Interviewer: How does a nanobody grip a surface where oily side chains sit among charges and exposed backbone? Our target is a Bacteroidota response regulator, or possibly one domain of it.

Target sequence: MYKIQIKNVLLAEDDEEDVLLFETVLSELNQEVKVDVASDGNELMKILNQVATLPEMIFLDLNMPHKNGFECLREIKSNEKWNSIKIVILSTSSQPQQIETAYKGGADLYLAKPVSYTHFKNMMEKCLSLNWEDLKQTVF

Starting nanobody: QLQLVESGGGLVQAGGSLRLSCTASGSAHIMGWFRQGPGKEREFVARIFWYRDNTYYADSVKGRFTISRDNAKNTLYLQMNSLKSEDTAVYYCAAEPLNLNDEPVWGKGTRVTVSS

Predicted structure:
């Protein structure tokens, strides 16, 4: 039985409409979740270098200006300070080859962006409710 | 959508070896083996992250069982050596799909009986 356990997230997303959707959905799921937003990959790295407490999870759009999501994924996962942060890829693509590339790069989960508010809310609830210790020991 | 088919179960003497196979109809993020012995709850055996070199084993099988994969055949394996009577169980293949929005998938199981 999953409960929302993640309370400190960072969203890397350049599309203001997607940011608003994300924030609205999160406030409906659990108003105690703290969300920081980066509008591009350079801002994401700047936030990670400056925060006193690292986010537990980053939702990372693959297609951002200045430093794209794959570049960000590689940089985060190659850094010993940050490589334990859970990375959830957000993308409009459901192509298996792109998903496989993301996992090879160190992504922890991949979410194809839904077309409806309700589907997005369900997807986010599932993601935020994962017990990451169970994912390592028991999934399924 | 994703389907898993186990094979390779059978009767084997204690101390023997057996290899289980699980063929997947598509790609998965994580695949693994679980088992359920007589009168027991289903328990984790071994797991592999398909696109990384991470493997995980239950303490009860570590050193005796090896999980591996063949990407070309979309097939997961469990090599079971030094089998004991307590390894007697129905062994299930399980998969976490690539996209989190999809539900995990289980095979129907393959029976392993270890005789003394």
């Amino acid at each position: 039985m999953y409960k929302i356990q993640i309370k400190n997230v960072l969203l890397a997303e350049d599309d203001e409409e997607d940011v608003l959707l994300f924030e609205t959905v999160l406030s409906e799921l659990n108003q105690e979740v703290k969300v920081d937003v980066a509008s591009d990959g350079n801002e994401l790295m700047k936030i990670l270098n400056q925060v006193a407490t690292l986010p537990e999870m980053i939702f990372l759009d693959l297609n951002m200006p200045h430093k794209n999501g794959f570049e960000c994924l590689r940089e985060i996962k190659s850094n010993e300070k940050w490589n334990s942060i859970k990375i959830v890829i957000l993308s409009t693509s459901s192509q298996p080859q792109q998903i496989e590339t993301a996992y090879k790069g160190g992504a922890d989960l991949y979410l194809a962006k839904p077309v409806s508010y309700t589907h997005f809310k369900n997807m986010m609830e599932k993601c935020l409710s994962l017990n990451w210790e169970d994912l390592k020991q028991t999934v399924f | 959508q994703l389907q898993l088919v186990e094979s390779g179960g059978g009767l084997v003497q204690a101390g023997g070896s057996l290899r289980l196979s699980c063929t997947a109809s598509g790609s998965a993020h994580i695949m693994g083996w679980f088992r359920q012995g007589p009168g027991k709850e289903r328990e984790f055996v071994a797991r592999i992250f398909w696109y990384r070199d991470n493997t995980y084993y239950a303490d009860s099988v570590k050193g005796r069982f090896t999980i591996s994969r063949d990407n070309a055949k979309n097939t997961l394996y469990l090599q079971m050596n030094s089998l004991k009577s307590e390894d007697t169980a129905v062994y299930y293949c399980a998969a976490e799909p690539l996209n989190l929005n999809d539900e995990p998938v289980w095979g129907k199981g393959t029976r392993v009986t270890v005789s003394s």

Designer: It has to cover the oily parts without stranding polar groups. All structures and outcomes here are computed predictions, not measurements. Numbering runs sequentially along each chain, without an antibody scheme.

Interviewer: Does H29F/R47Y impair binding?

Designer: No, predicted binding is left intact. Binder F29 keeps histidine's contact with target Y103 and adds L109, while Y47 hydrogen-bonds to the target backbone at L135 instead of K136. Binder L100 loses its backbone pairing with target Y110, so gains and losses may cancel. The start remains the running best.

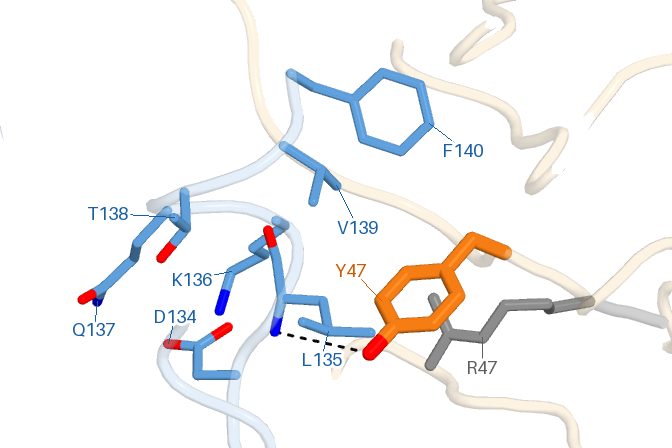
R47Y beside target L135 and K136, with the old side chain gray, the new one orange and target residues blue. The close-ups each come from a single predicted structure, whose polar contacts are dashed; the description keeps to bonds found in a majority of the models.

Interviewer: Is D102Y/P104Y worth pursuing?

Designer: No, it is predicted to bind worse. Binder D102 only grazes target K126, and P104 rests on target F140. Two tyrosines may be too bulky here, but the variant has no reliable placement, and neither replacement can be singled out.

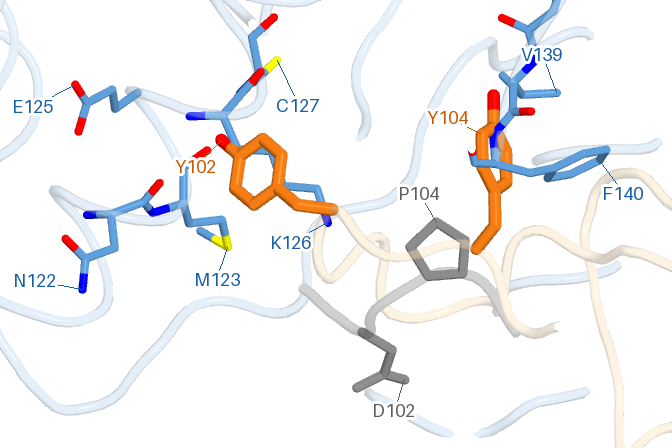
D102Y/P104Y laid onto the earlier design's pose, near target K126, V139 and F140.

Interviewer: What happens to binding with H29Y?

Designer: It gets weaker in the prediction. Binder H29 lies against target Y103. Tyrosine is longer and may fit that space poorly, though the modelled complex is too uncertain to show where it goes.

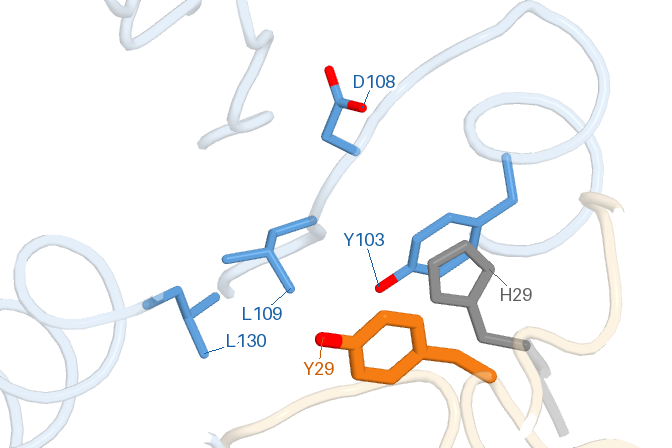
H29Y with target Y103, D108 and L109.

Interviewer: In what direction, if any, would H29Y/R47N move binding?

Designer: Downward, as modelled. Binder R47 lies against target K136 and hydrogen-bonds to its backbone, which the shorter asparagine might not reach. But no dependable pose emerges, and H29Y is already unfavorable alone, so R47N's share is unclear.

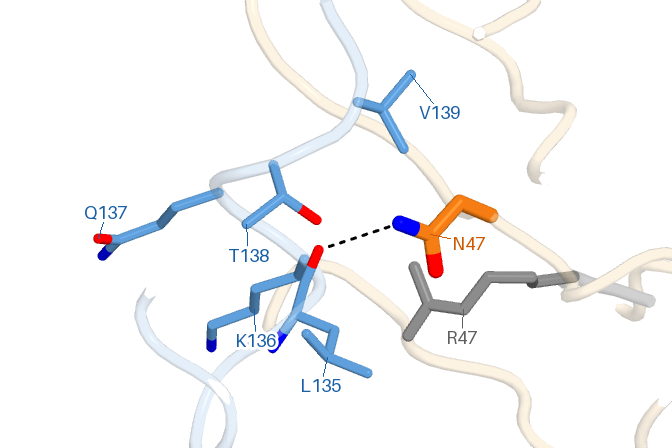
R47N with target L135, K136 and Q137.

Interviewer: Can you tell me whether L98F improves or worsens binding?

Designer: It is predicted to worsen it. Binder L98 nestles against P96, I99 and Y103 on a target helix. A rigid ring may suit that surface less than a branched chain, although phenylalanine's own contacts are unresolved.

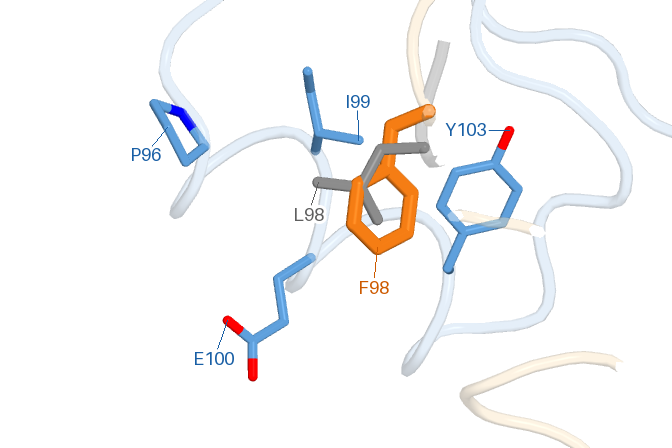
L98F with target P96, I99, E100 and Y103.

Interviewer: Does L100F make the nanobody bind better?

Designer: Yes, predicted binding rises sharply. Like leucine, binder F100 touches target L109, K126 and C127 and pairs with the backbone of Y110. It gains no new partner, so my inference is that the larger ring fills this mostly nonpolar hollow more completely. L100F is carried forward as the running best.

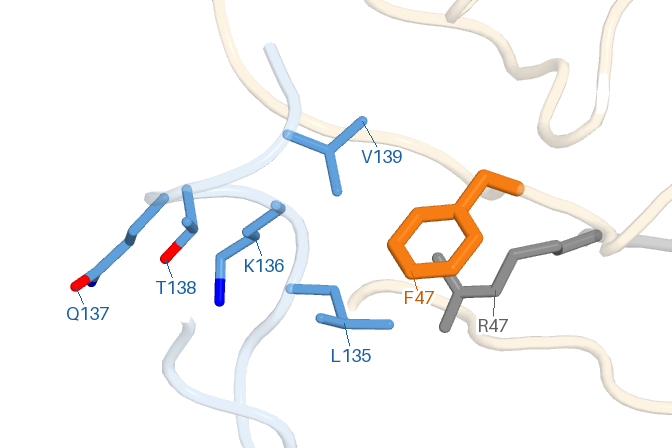
R47F with target L135, K136 and Q137.

Interviewer: Does S27Y/R47F make the nanobody bind better than the start?

Designer: No, predicted binding stays about the same. This trial precedes L100F in the series, so the start is its running best, and neither replacement is kept. Binder S27 hydrogen-bonds to target E100, which Y27 only brushes. Binder F47 gives up arginine's backbone hydrogen bond but lies against target L135 and K136. A new salt bridge from binder E96 to target K126 may help compensate. From here we build on L100F alone.

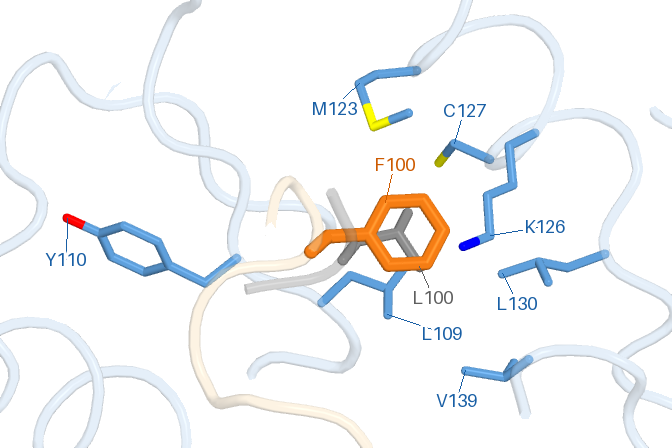
L100F with target L109, Y110, K126 and C127.

Interviewer: Is L98M/N101V worth pursuing?

Designer: No, it is expected to bind far worse. Binder N101 touches target L111 and M123 and hydrogen-bonds to the A112 backbone, which valine's side chain cannot do. Methionine also puts a more flexible chain where binder L98 meets the target helix. Either could matter, and the variant cannot be placed reliably.

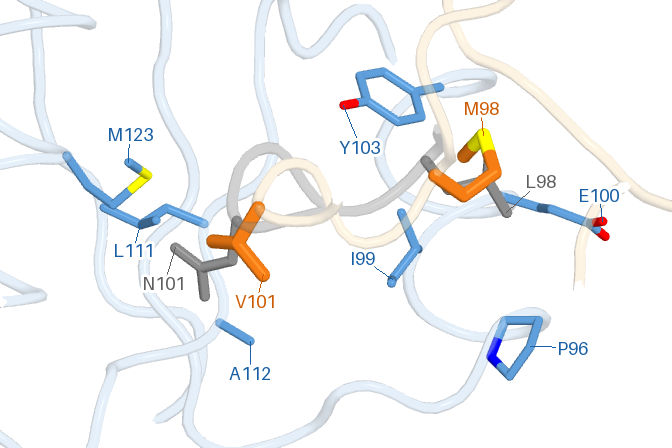
L98M/N101V laid onto the earlier design's pose, near target I99, Y103, L111 and A112.

Interviewer: What happens if we go with F49R/N99D?

Designer: Predicted binding improves, making this the running best. Binder F49 has no steady partner, and R49 only skims target L135. Binder D99 keeps asparagine's hydrogen bond to the target A112 backbone. These contacts explain little, though new ones elsewhere, including binder F44 against target K136, may contribute.

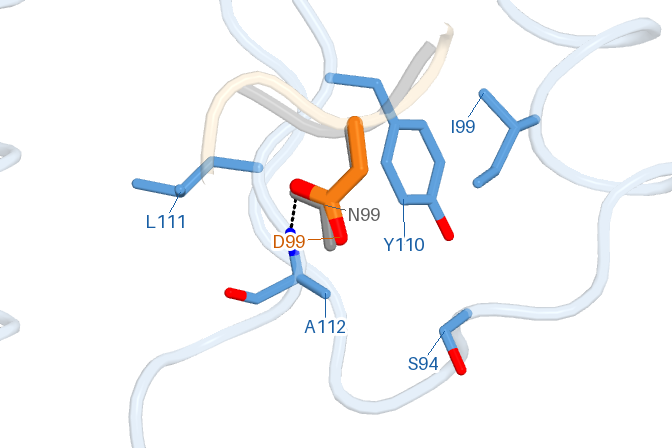
N99D with target Y110, L111 and A112.

Interviewer: Which way, if any, would H29L move binding?

Designer: Steeply downward, in the prediction. Binder L29 still touches target Y103, but binder Y51 loses its hydrogen bond to target E100, and binder L98 leaves target P96. Histidine's compact, flat ring may help seat the neighboring loops in a way leucine cannot.

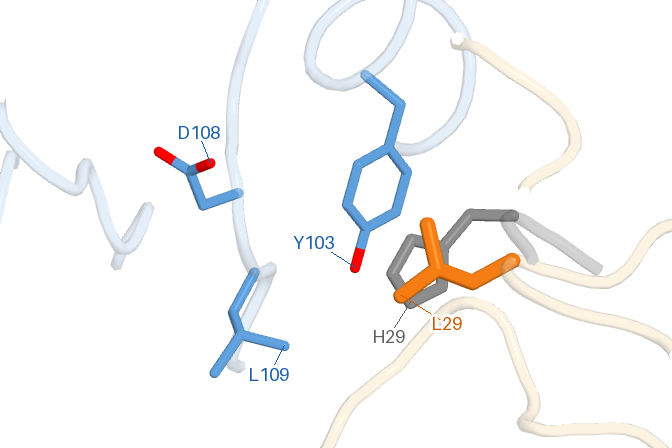
H29L with target Y103, D108 and L109.

Interviewer: Does R52Y/E96V improve or worsen binding?

Designer: Neither; it looks neutral as modelled, so the running best stands. Binder Y52 still meets target G106, and V96 still meets target V139 and F140. Both lose hydrogen bonds to the target backbone, suggesting those bonds are dispensable or offset by new ones, such as binder H29's to target D108.

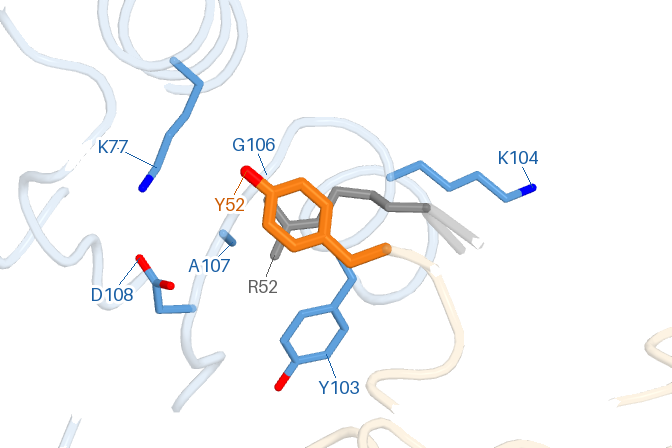
R52Y with target K104, G106 and D108.

Interviewer: Does F100D make it bind better?

Designer: No, predicted binding is far worse. In the running best, binder F100 touches target L109, L111, M123, K126, C127 and L130. Aspartate keeps only L109 of these, although it retains the Y110 backbone pairing and adds a hydrogen bond to target Y103. Polar bonds apparently cannot repay losing the ring and putting a charge in oily surroundings.

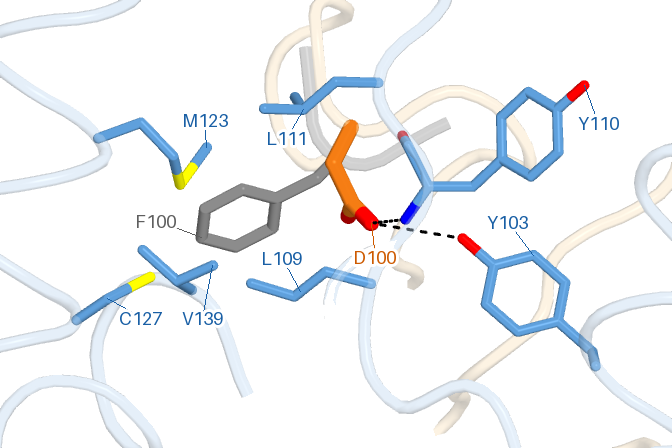
F100D with target Y103, L109, Y110, M123 and C127.

Interviewer: Does Y51D/P104I impair binding?

Designer: Yes, predicted binding is impaired. Binder Y51 spans target E100, Y103 and K104 and hydrogen-bonds to E100. Aspartate hardly reaches that helix, and its charge may be unwelcome near the glutamate. Binder I104 keeps proline's contact with target F140, so I suspect Y51D, though this pair doesn't isolate it.

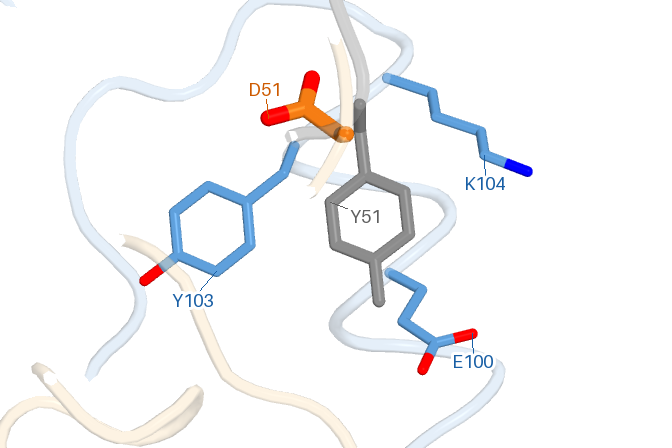
Y51D with target E100, Y103 and K104.

Interviewer: Is R47Y/N101L worth pursuing?

Designer: No, it is modelled to bind far worse. Binder N101 hydrogen-bonds to target H119 and the A112 backbone; leucine loses both bonds and rests on target M123. Binder Y47 touches target L135 without arginine's backbone bond. R47Y appears in an earlier neutral pair, which points tentatively to the lost asparagine.

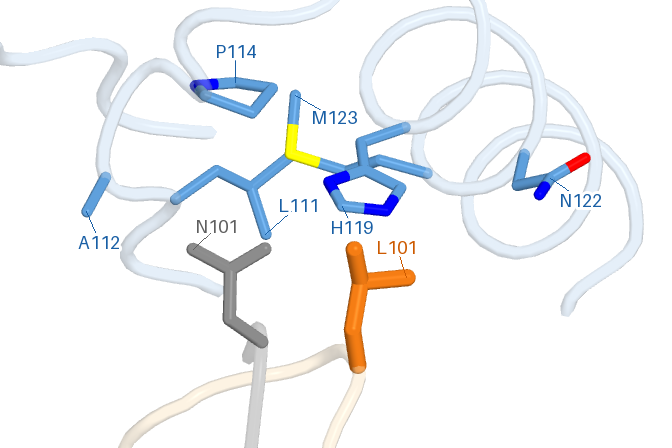
N101L with target L111, A112, H119 and M123.

Interviewer: What happens to binding with E96L/E103D?

Designer: It is predicted to improve, and this becomes the running best. Binder L96 keeps target V139 but lets go of F140, while the shorter D103 loses the salt bridge to target K126. Those losses don't explain a gain. It may come from target D108, which now forms a salt bridge with binder R49 and a backbone hydrogen bond with binder H29.

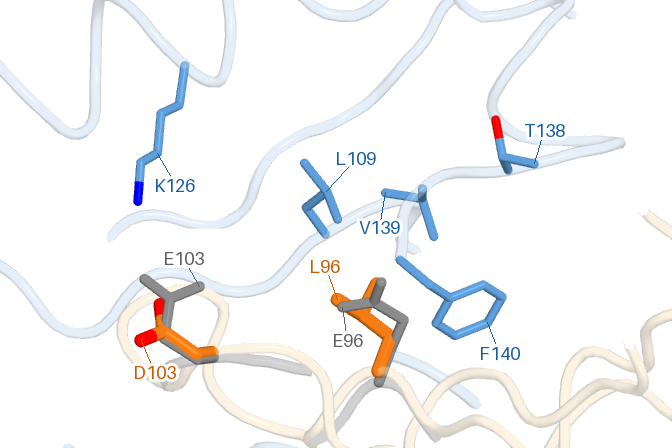
E96L/E103D with target K126, V139 and F140.

Interviewer: In what direction would H29F/R52K move binding?

Designer: Far downward, by prediction. Binder F29 stays against target Y103 but cannot make histidine's hydrogen bond to the D108 backbone. Binder K52 leaves target K104 and G106 for a salt bridge with D108, close to the like-charged K77. Binder Y51 also loses its bond to target E100. H29F is tolerated in an earlier pair, so the cost may reflect R52K or the changed surroundings.

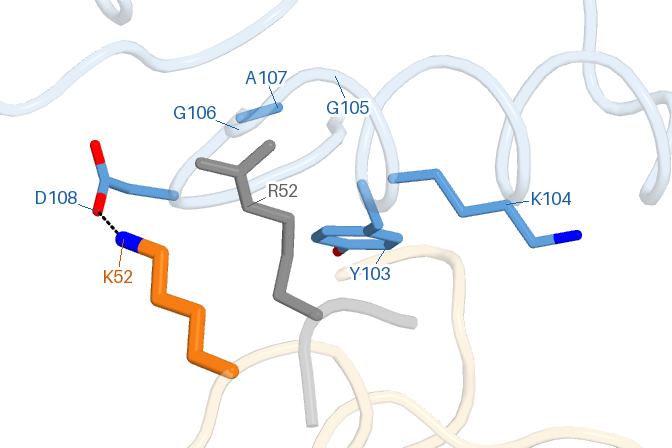
R52K with target K104, G106 and D108.

Interviewer: Which design comes out best overall?

Designer: The one carrying F49R/E96L/N99D/L100F/E103D. It is predicted to bind far better than the start, with a confidently modelled interface.

Its sequence: QLQLVESGGGLVQAGGSLRLSCTASGSAHIMGWFRQGPGKEREFVARIRWYRDNTYYADSVKGRFTISRDNAKNTLYLQMNSLKSEDTAVYYCAALPLDFNDDPVWGKGTRVTVSS

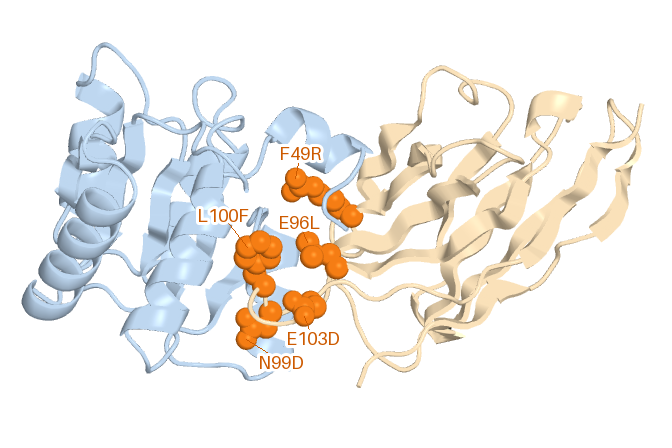
The whole final complex, with the target pale blue, the binder pale orange and side chains that differ from the start as orange spheres.

Interviewer: What does this target want from a binder?

Designer: Above all, the predictions favor phenylalanine at binder position 100, against target L109, M123, K126 and C127, with its backbone paired to Y110. That is the only gain traced to a single replacement. Around it they favor leucine at 98 on the target helix, and asparagine at 101 for hydrogen bonds to target A112 and H119.

They also favor histidine at binder 29 and tyrosine at 51, rings that both touch target Y103 and offer hydrogen bonds nearby. Binder I30, F34, A94, P104 and W106 give target F140 a nonpolar surround. R49 with D99, and L96 with D103, are supported only as pairs, while position 47 tolerates aromatic rings in some combinations.

The predictions argue against aspartate at binder 100, phenylalanine at 98, and leucine or tyrosine at 29. Less certainly, because the evidence comes from paired replacements, they also disfavor nonpolar side chains at 101 and a short acid at 51.